Q: The target is a PadR family transcriptional regulator from Actinomycetes.

Target sequence: MSLRYAVLGLVAELDGASGYDLVRLFEMSLGNVWSATQSQIYAELGKLTDDGLIEVAAVGPRGRKEYAVTEPGRVQLHRWLAETTPKPIGRDEAMMRIFLLGRLGPEAAMRFLDEQAAALEAERADTIELEQSIPWGEDDFSFYGHLVLDYGKQFIAFRRDWYRRAREQVEAREKSRSAE

Starting minibinder: SPHDEEQVGFIIRMALAIGGTLEGAKKTLEKFLKEAEAEDLDNATEEQKASIEFDIKFTKKAIKIIEKLLQ

The predicted pose of the binder on its target:
């Protein structure tokens, strides 16, 4: 479960962060490659605290908490980074839906494919705008963060192009079937 | 106060980690301030409200410090 290590890593990077700080940094740094709600991030902070991997270093007004990584947390983060292999990409609901698109008929299938391509183009435009808004520095956090954003940007473009090509293939198949 | 100085220091360190330079940190903090001021507090918990108010206060202070350093 990589949300655990994403949150652990951000706490380790920014000792003293509040839960709100961590949500915003997550969205800005990892949000284009890893989906998590504010509620999920707060829940993970609770679990990491219960496991002794992070601790509440300060409590302010109205229960505002500041988090710090513990020594066990640092060790576990290092072990995960250095000694484990990333899990393969798992389930893809979009591809499962593609497998079943014939059940909608060809016109509805092409509309679905067009809608996915359009949504991905909008997402690509947003990602480019985000990239241009970040004043990338030369530190490791900026360097590796930019690598992750670039991966996301390229993956969005690849998926958009795939949907466009898939739509063309459905259309060509239908034209061939109609000519019979 | 010493606590206030620590909090402003944390916010500047965070902004430098993202922005890489004093100019980049300033732009990062301006973005954060705008976002925090735009938050919808109707559905926020008391902890979230406190964190937002804290960040607005100390982000403003951090921006002023960075502006002075850039002169």
């Amino acid at each position: 479960m990589s949300l655990r290590y994403a949150v652990l890593g951000l706490v380790a990077e920014l000792d003293g962060a509040s839960g709100y700080d961590l949500v915003r940094l997550f969205e800005m740094s990892l949000g284009n490659v890893w989906s998590a709600t504010q509620s999920q991030i707060y829940a993970e902070l609770g679990k990491l605290t219960d496991d002794g991997l992070i601790e509440v270093a300060a409590v302010g007004p109205r229960g505002r908490k500041e988090y710090a990584v513990t020594e066990p947390g640092r060790v576990q983060l290092h072990r995960w980074l250095a000694e484990t292999t990333p899990k393969p990409i798992g389930r893809d609901e979009a591809m499962m839906r593609i497998f079943l698109l014939g059940r909608l008929g060809p016109e509805a299938a092409m509309r679905f494919l067009d809608e996915q391509a359009a949504a991905l183009e909008a997402e690509r435009a947003d990602t480019i705008e985000l990239e241009q808004s970040i004043p990338w520095g030369e530190d490791d956090f900026s360097f590796y963060g930019h690598l992750v954003l670039d991966y996301g940007k390229q993956f969005i473009a690849f998926r958009r192009d795939w949907y466009r090509r898939a739509r063309e293939q459905v259309e060509a198949r239908e034209k061939s079937r109609s000519a019979e | 106060s010493p606590h206030d100085e620590e909090q402003v220091g944390f916010i500047i360190r965070m902004a430098l980690a993202i922005g890489g330079t004093l100019e980049g940190a300033k732009k990062t903090l301006e973005k954060f301030l705008k976002e925090a001021e735009a938050e919808d507090l109707d559905n926020a918990t008391e902890e979230q409200k406190a964190s937002i108010e804290f960040d607005i206060k100390f982000t403003k202070k951090a921006i002023k410090i960075i502006e002075k350093l850039l002169q």

A: All structures and effects here are computed predictions, with no binding measurements behind them.

Q: What does the replacement K49D do in the binder's third helix?

A: Lys49 only grazes the target's Arg62. Computed binding goes down sharply, and the mutant has no reliable placement. So faint a contact doesn't explain the loss.

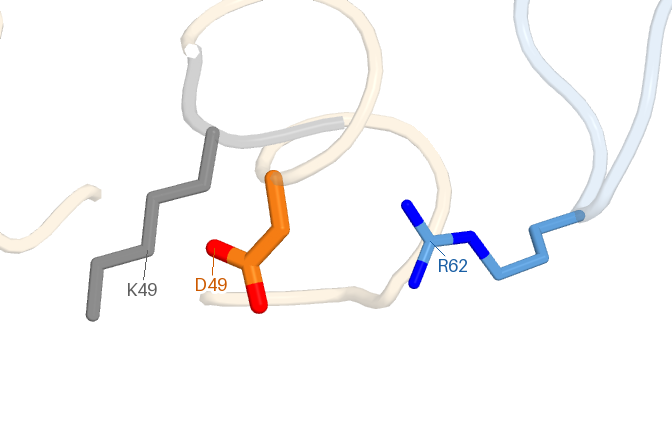
K49D beside target Arg62, with the old side chain gray, the new one orange and target residues blue. Only one of the repeated predictions is pictured each time, with dashes for its possible hydrogen bonds; the description keeps to bonds found in a majority of the models.

Q: What about Q7K, E35R and F54Q together?

A: Binder Gln7 hydrogen-bonds to target Glu66, Glu35 brushes target Arg24, and Phe54 rests against target Arg64. Computed binding falls steeply, leaving no dependable pose. Added positive charge may suit those arginines poorly, though no replacement is isolated.

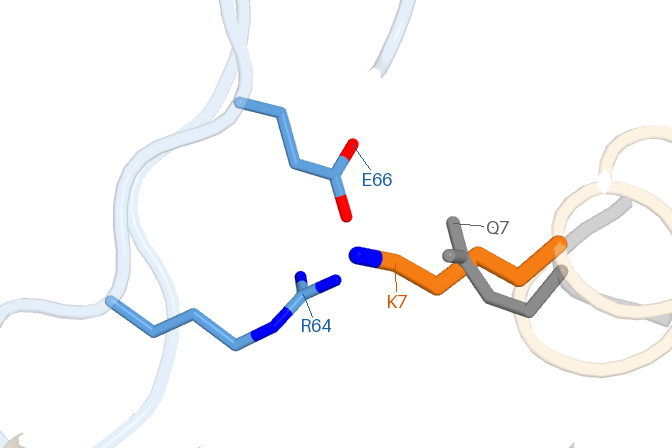
Q7K overlaid on the parent's pose, near target Arg64 and Glu66.

Q: And G24N, in the second helix?

A: Gly24 hardly reaches target Pro135. Computed binding goes up, and this mutant becomes the parent sequence. Asn24 lies against the proline, and binder Ile18 gains a backbone-to-backbone hydrogen bond with target Gly137, suggesting a closer fit along that loop.

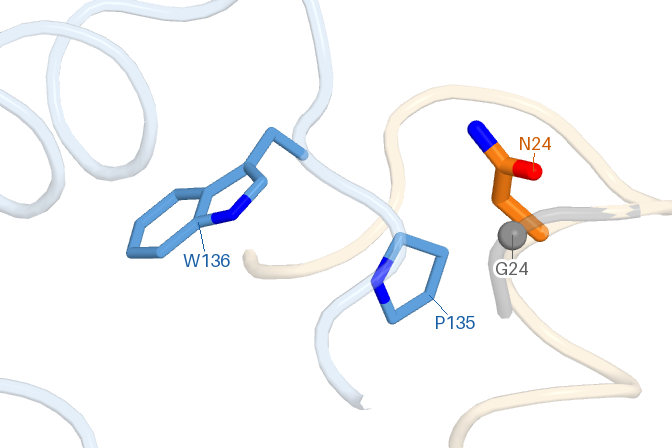
G24N with target Pro135 and Trp136.

Q: How do Q7I, T28K and F54Y fare?

A: Gln7 and Thr28 skim the target's Glu66 and Pro135 respectively, while Phe54 leans on its Arg64. There is a large drop in computed binding. No clear pose emerges, and the blame can't be apportioned.

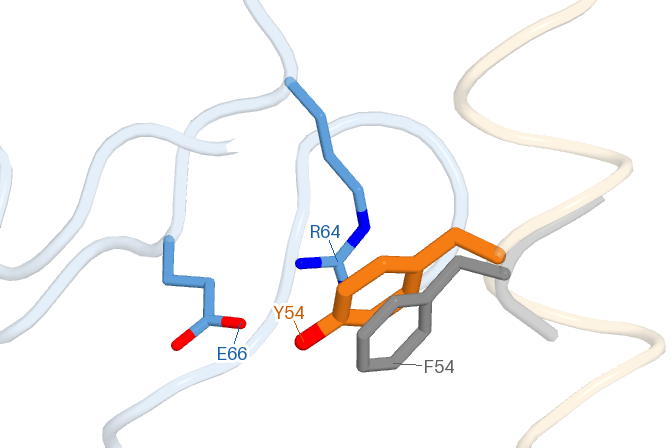
F54Y overlaid on the parent's pose, near target Arg64 and Glu66.

Q: What happens with I52V?

A: Ile52, in the third helix, sits against target Tyr20. Computed binding goes down, and the placement becomes uncertain. Valine is one carbon smaller, which may loosen the packing in this particular parent sequence.

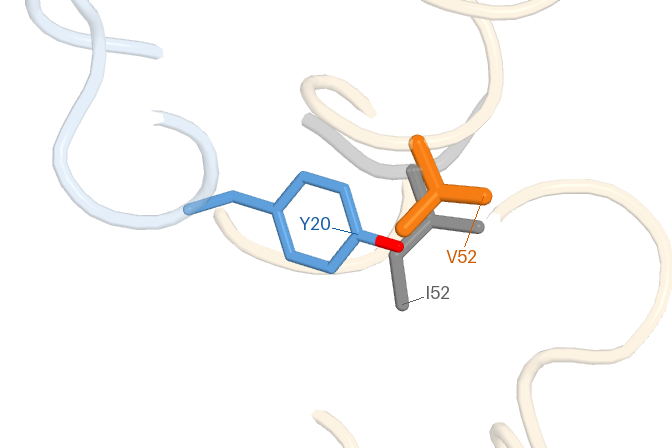
I52V beside target Tyr20.

Q: And K49W?

A: Lys49 still has just a glancing contact with target Arg62. Computed binding plunges, with no settled pose. Since aspartate and tryptophan both fare badly, lysine may help the binder's own helix or charge balance.

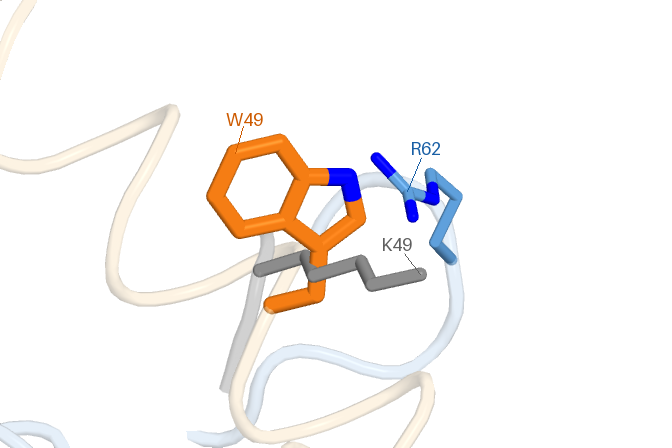
K49W beside target Arg62.

Q: What about Q48M, next door?

A: Gln48 lightly touches target Gln38 and Tyr42. Computed binding holds about level, so the parent sequence stays. Met48 settles against target Tyr20 and Gln38, and binder Glu47 gains a salt bridge to target Lys65, without evident net benefit.

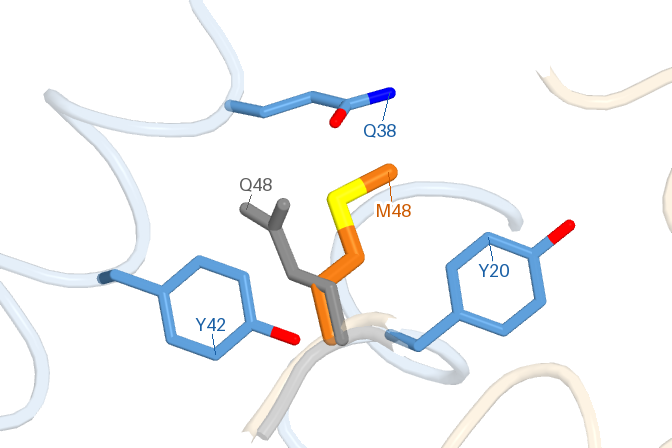
Q48M among target Tyr20, Gln38 and Tyr42.

Q: What does I18F do in the first helix?

A: Ile18 nestles against the target's Leu25 and Met28, and its backbone hydrogen-bonds to target Gly137 and Ser142. Computed binding goes far down. The mutant can't be placed with confidence, perhaps because an aromatic ring is too bulky for this hydrophobic patch.

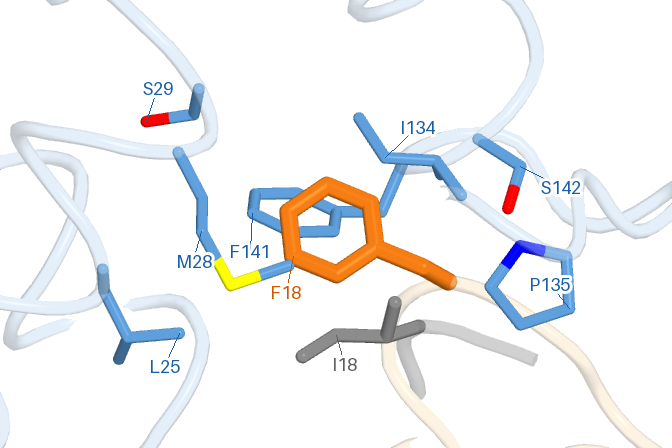
I18F among target Leu25, Met28, Phe141 and Ser142.

Q: And E35Y, in the second helix?

A: In this parent sequence, Glu35 forms a salt bridge with target Arg24. Computed binding drops heavily, and the pose is unresolved. Losing the charge pair is a plausible cause.

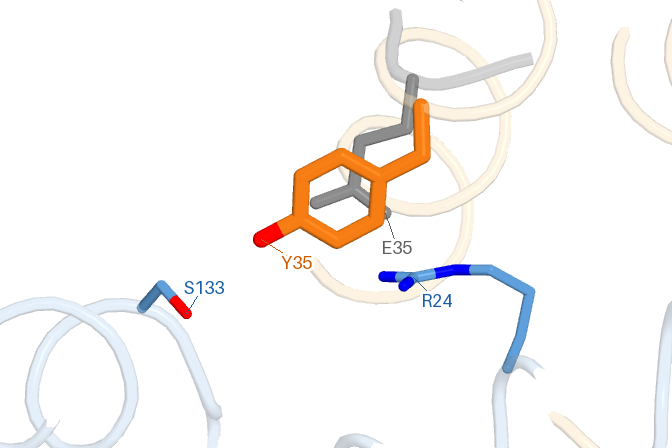
E35Y overlaid on the parent's pose, near target Arg24 and Ser133.

Q: How does E47L fare?

A: Glu47, in the third helix, lies against target Gly63. Computed binding goes down a long way, with no trustworthy pose. Leucine probably suits this polar stretch poorly, given the target's nearby Arg62 and Lys65.

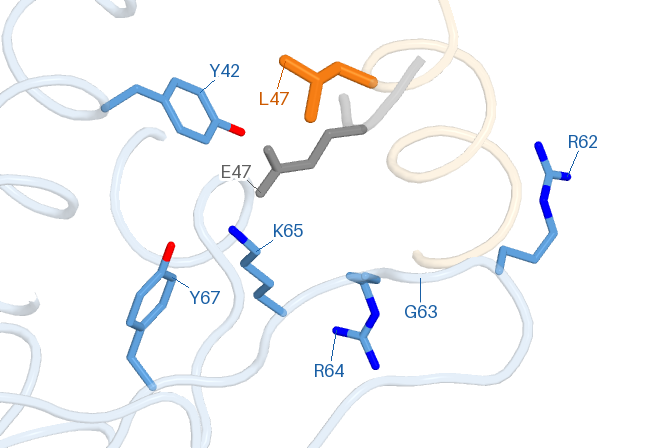
E47L near target Arg62, Gly63 and Lys65.

Q: What about M14L?

A: Met14, in the first helix, contacts target Leu14 and Asp21. The fall in computed binding is large, and the mutant finds no definite position. Branched leucine may lack methionine's reach and flexibility.

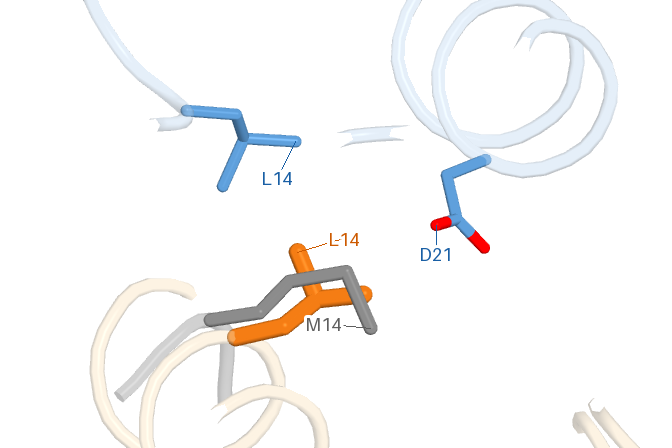
M14L with target Leu14 and Asp21.

Q: What comes of F10V, K31L and I52V together?

A: Binder Phe10 covers target Leu14, Gly16 and Ala17, Lys31 meets target Ser133, and Ile52 meets target Tyr20. Computed binding goes up greatly, making this the parent sequence. Both valines keep their predecessors' partners, while Leu31 reaches target Met28. Binder His3 gains a hydrogen bond to target Glu66, and binder Gln7 to target Arg64 and the Gly16 backbone, though binder Ser51 leaves Tyr20. A smaller residue 10 may let the first helix settle closer. I52V alone was unfavorable, so the gain presumably involves F10V, K31L or both.

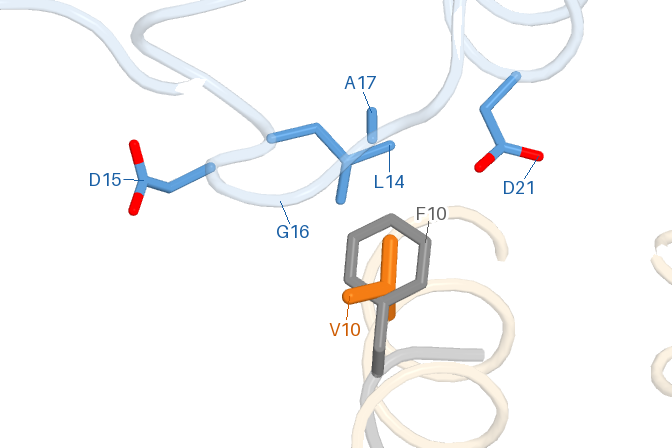
F10V near target Leu14, Gly16 and Ala17.

Q: And T28V, in the second helix?

A: Thr28 makes only marginal contact with target Pro135. Computed binding rises, and the replacement is carried forward. Val28 presses on the proline, whose nonpolar ring likely prefers a methyl to a hydroxyl. Binder Leu31 also shifts from target Met28 to Ser133, and binder Val10 leaves target Ala17.

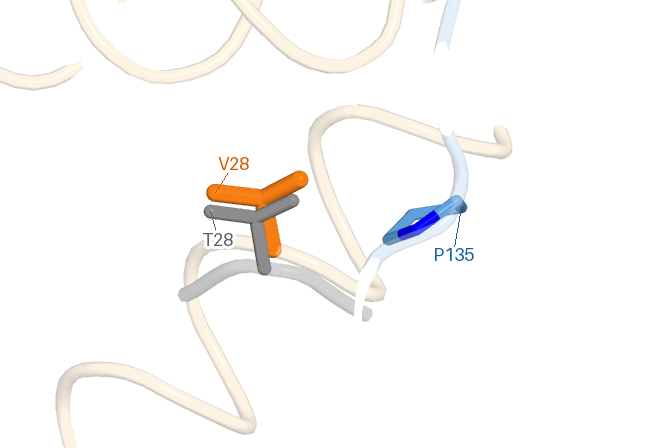
T28V beside target Pro135.

Q: What does G20K do in the loop after the first helix?

A: Gly20 skirts target Gly137 and Asp139. Computed binding goes down sharply. Lys20 forms a salt bridge with Asp139 and touches target Pro135 and Ser142, but binder Ile18 loses target Phe141 and its backbone hydrogen bonds to Gly137 and Ser142. The added side chain seems to pry that anchor away.

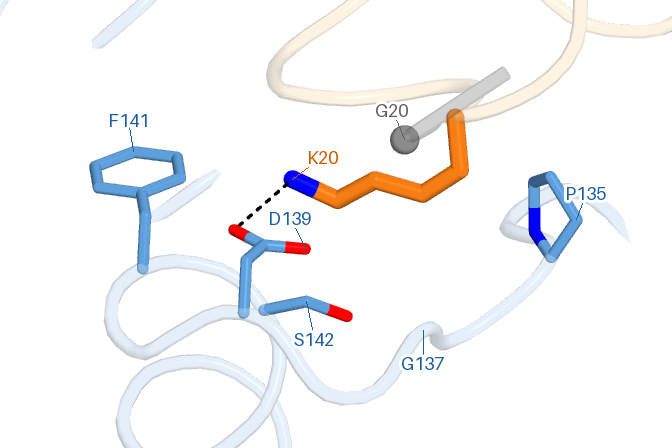
G20K among target Pro135, Gly137, Asp139 and Ser142.

Q: How about K27E, Q48M and S51D?

A: The old residues lean on the target's Pro135, Tyr42 and Arg64 respectively. Computed binding is essentially unchanged, and the parent sequence stands. Glu27 keeps Pro135, and Met48 adds target Tyr20 and Gln38. Asp51 pairs with Arg64 and hydrogen-bonds to target Tyr42 and the backbone of Gly19 and Tyr20. The cost of stripping water from a charge may offset these contacts.

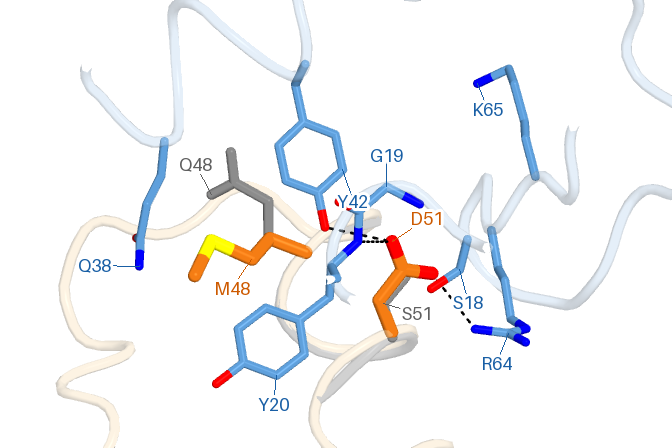
S51D and Q48M near target Tyr20, Gln38, Tyr42 and Arg64.

Q: And Q7W?

A: Binder Gln7 now hydrogen-bonds to the target's Arg64, Glu66 and Gly16 backbone. Computed binding tumbles, and no convincing pose remains. Bulky tryptophan probably can't reproduce an amide's ability to both donate and accept hydrogen bonds.

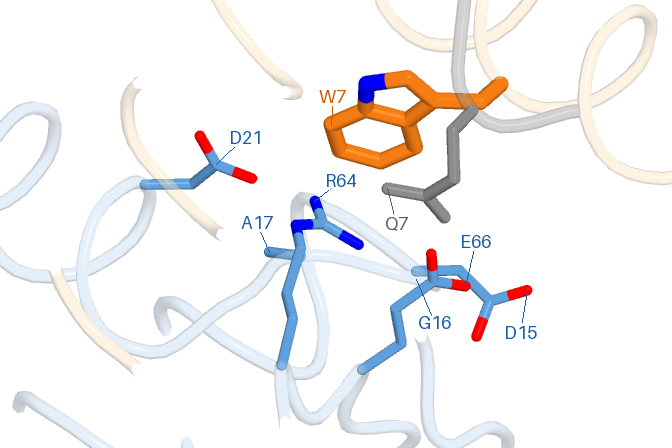
Q7W near target Gly16, Arg64 and Glu66.

Q: What do I11K, T45L and K49Q do?

A: Ile11 and the loop residue Thr45 have no lasting target contact, and Lys49 grazes target Arg62. Computed binding goes down. Lys11 forms a salt bridge with target Asp21 but approaches the target's positive Arg64, while Leu45 and Gln49 add no contacts. Binder Met14 loses Asp21, and binder Glu47 its backbone bond to Arg62. Repulsion may contribute, but the replacements can't be separated.

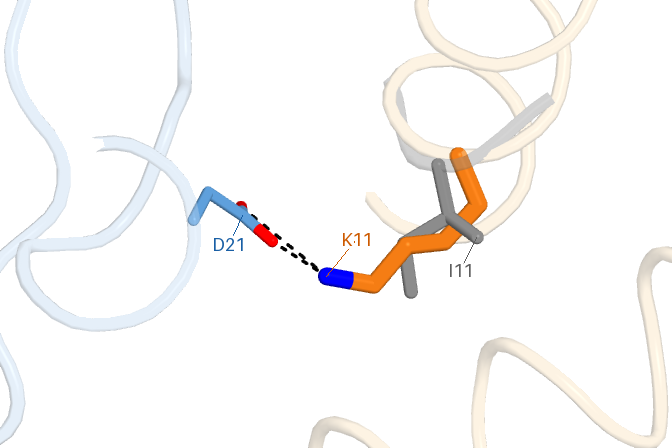
I11K beside target Asp21.

Q: What about A17F, A50D and D55F?

A: Ala17 touches target Phe141, and Ala50 target Arg62. Asp55 rests on the target's Tyr20 and pairs with its Arg24, close to its like-charged Asp21. Computed binding falls a great deal. Phe17 adds target Glu13, and Asp50 hydrogen-bonds to the target backbone from Arg62 to Arg64. Phe55 lies against Tyr20 and Arg24 without the salt bridge. That loss may matter, as may the second helix's lost contacts with target Pro135, Ser133 and Tyr20.

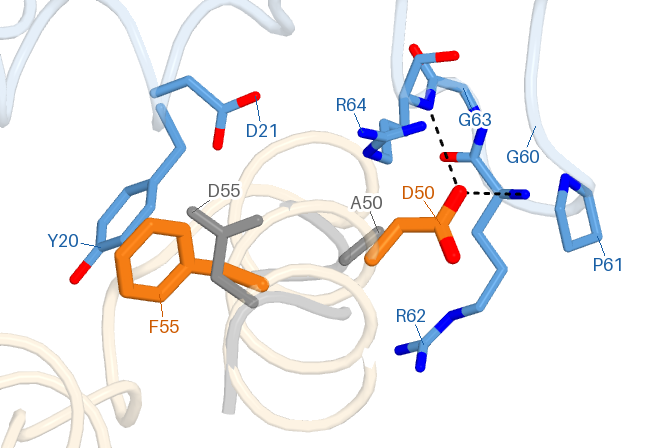
A50D and D55F near target Tyr20, Asp21, Arg62 and Arg64.

Q: Which design is best overall?

A: The one carrying F10V, G24N, T28V, K31L and I52V. Its computed binding is far above the starting design's, and its interface is confidently predicted.

Final sequence: SPHDEEQVGVIIRMALAIGGTLENAKKVLELFLKEAEAEDLDNATEEQKASVEFDIKFTKKAIKIIEKLLQ

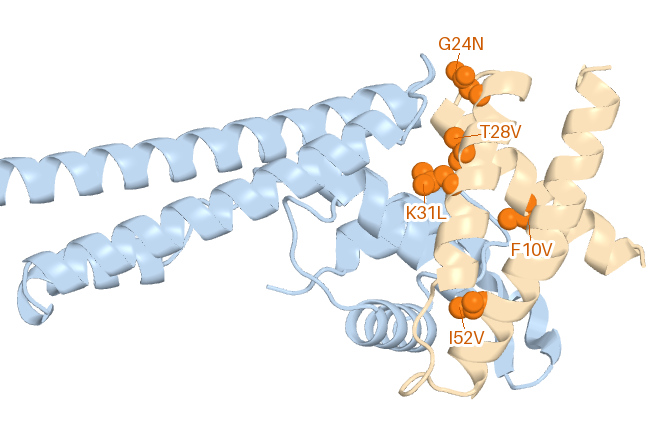
The final complex, with the target pale blue, the binder pale orange and side chains that differ from the start as orange spheres.

Q: What does this target want from a binder?

A: In the first helix, the predictions favor hydrogen-bonding His3 and Gln7 near target Glu66, compact Val10 and flexible Met14 on target Leu14, and aliphatic Ile18 against target Met28 and Phe141, with Gly20 leaving room nearby. In the second, they favor modestly sized Asn24 and Val28 on target Pro135, with hydrophobic Leu31 and Phe32 further along. Acidic residues at binder positions 46, 47, 53 and 55 complement the target's Arg62, Lys65 and Arg24, while binder Val52 and Phe54 supply nonpolar surface for target Tyr20 and Arg64.

They disfavor bulky replacements at binder positions 7, 18 and 20, leucine at 14, and giving up Glu35, Glu47 or Lys49. Extra contacts alone don't ensure higher computed binding, especially when they displace existing backbone hydrogen bonds.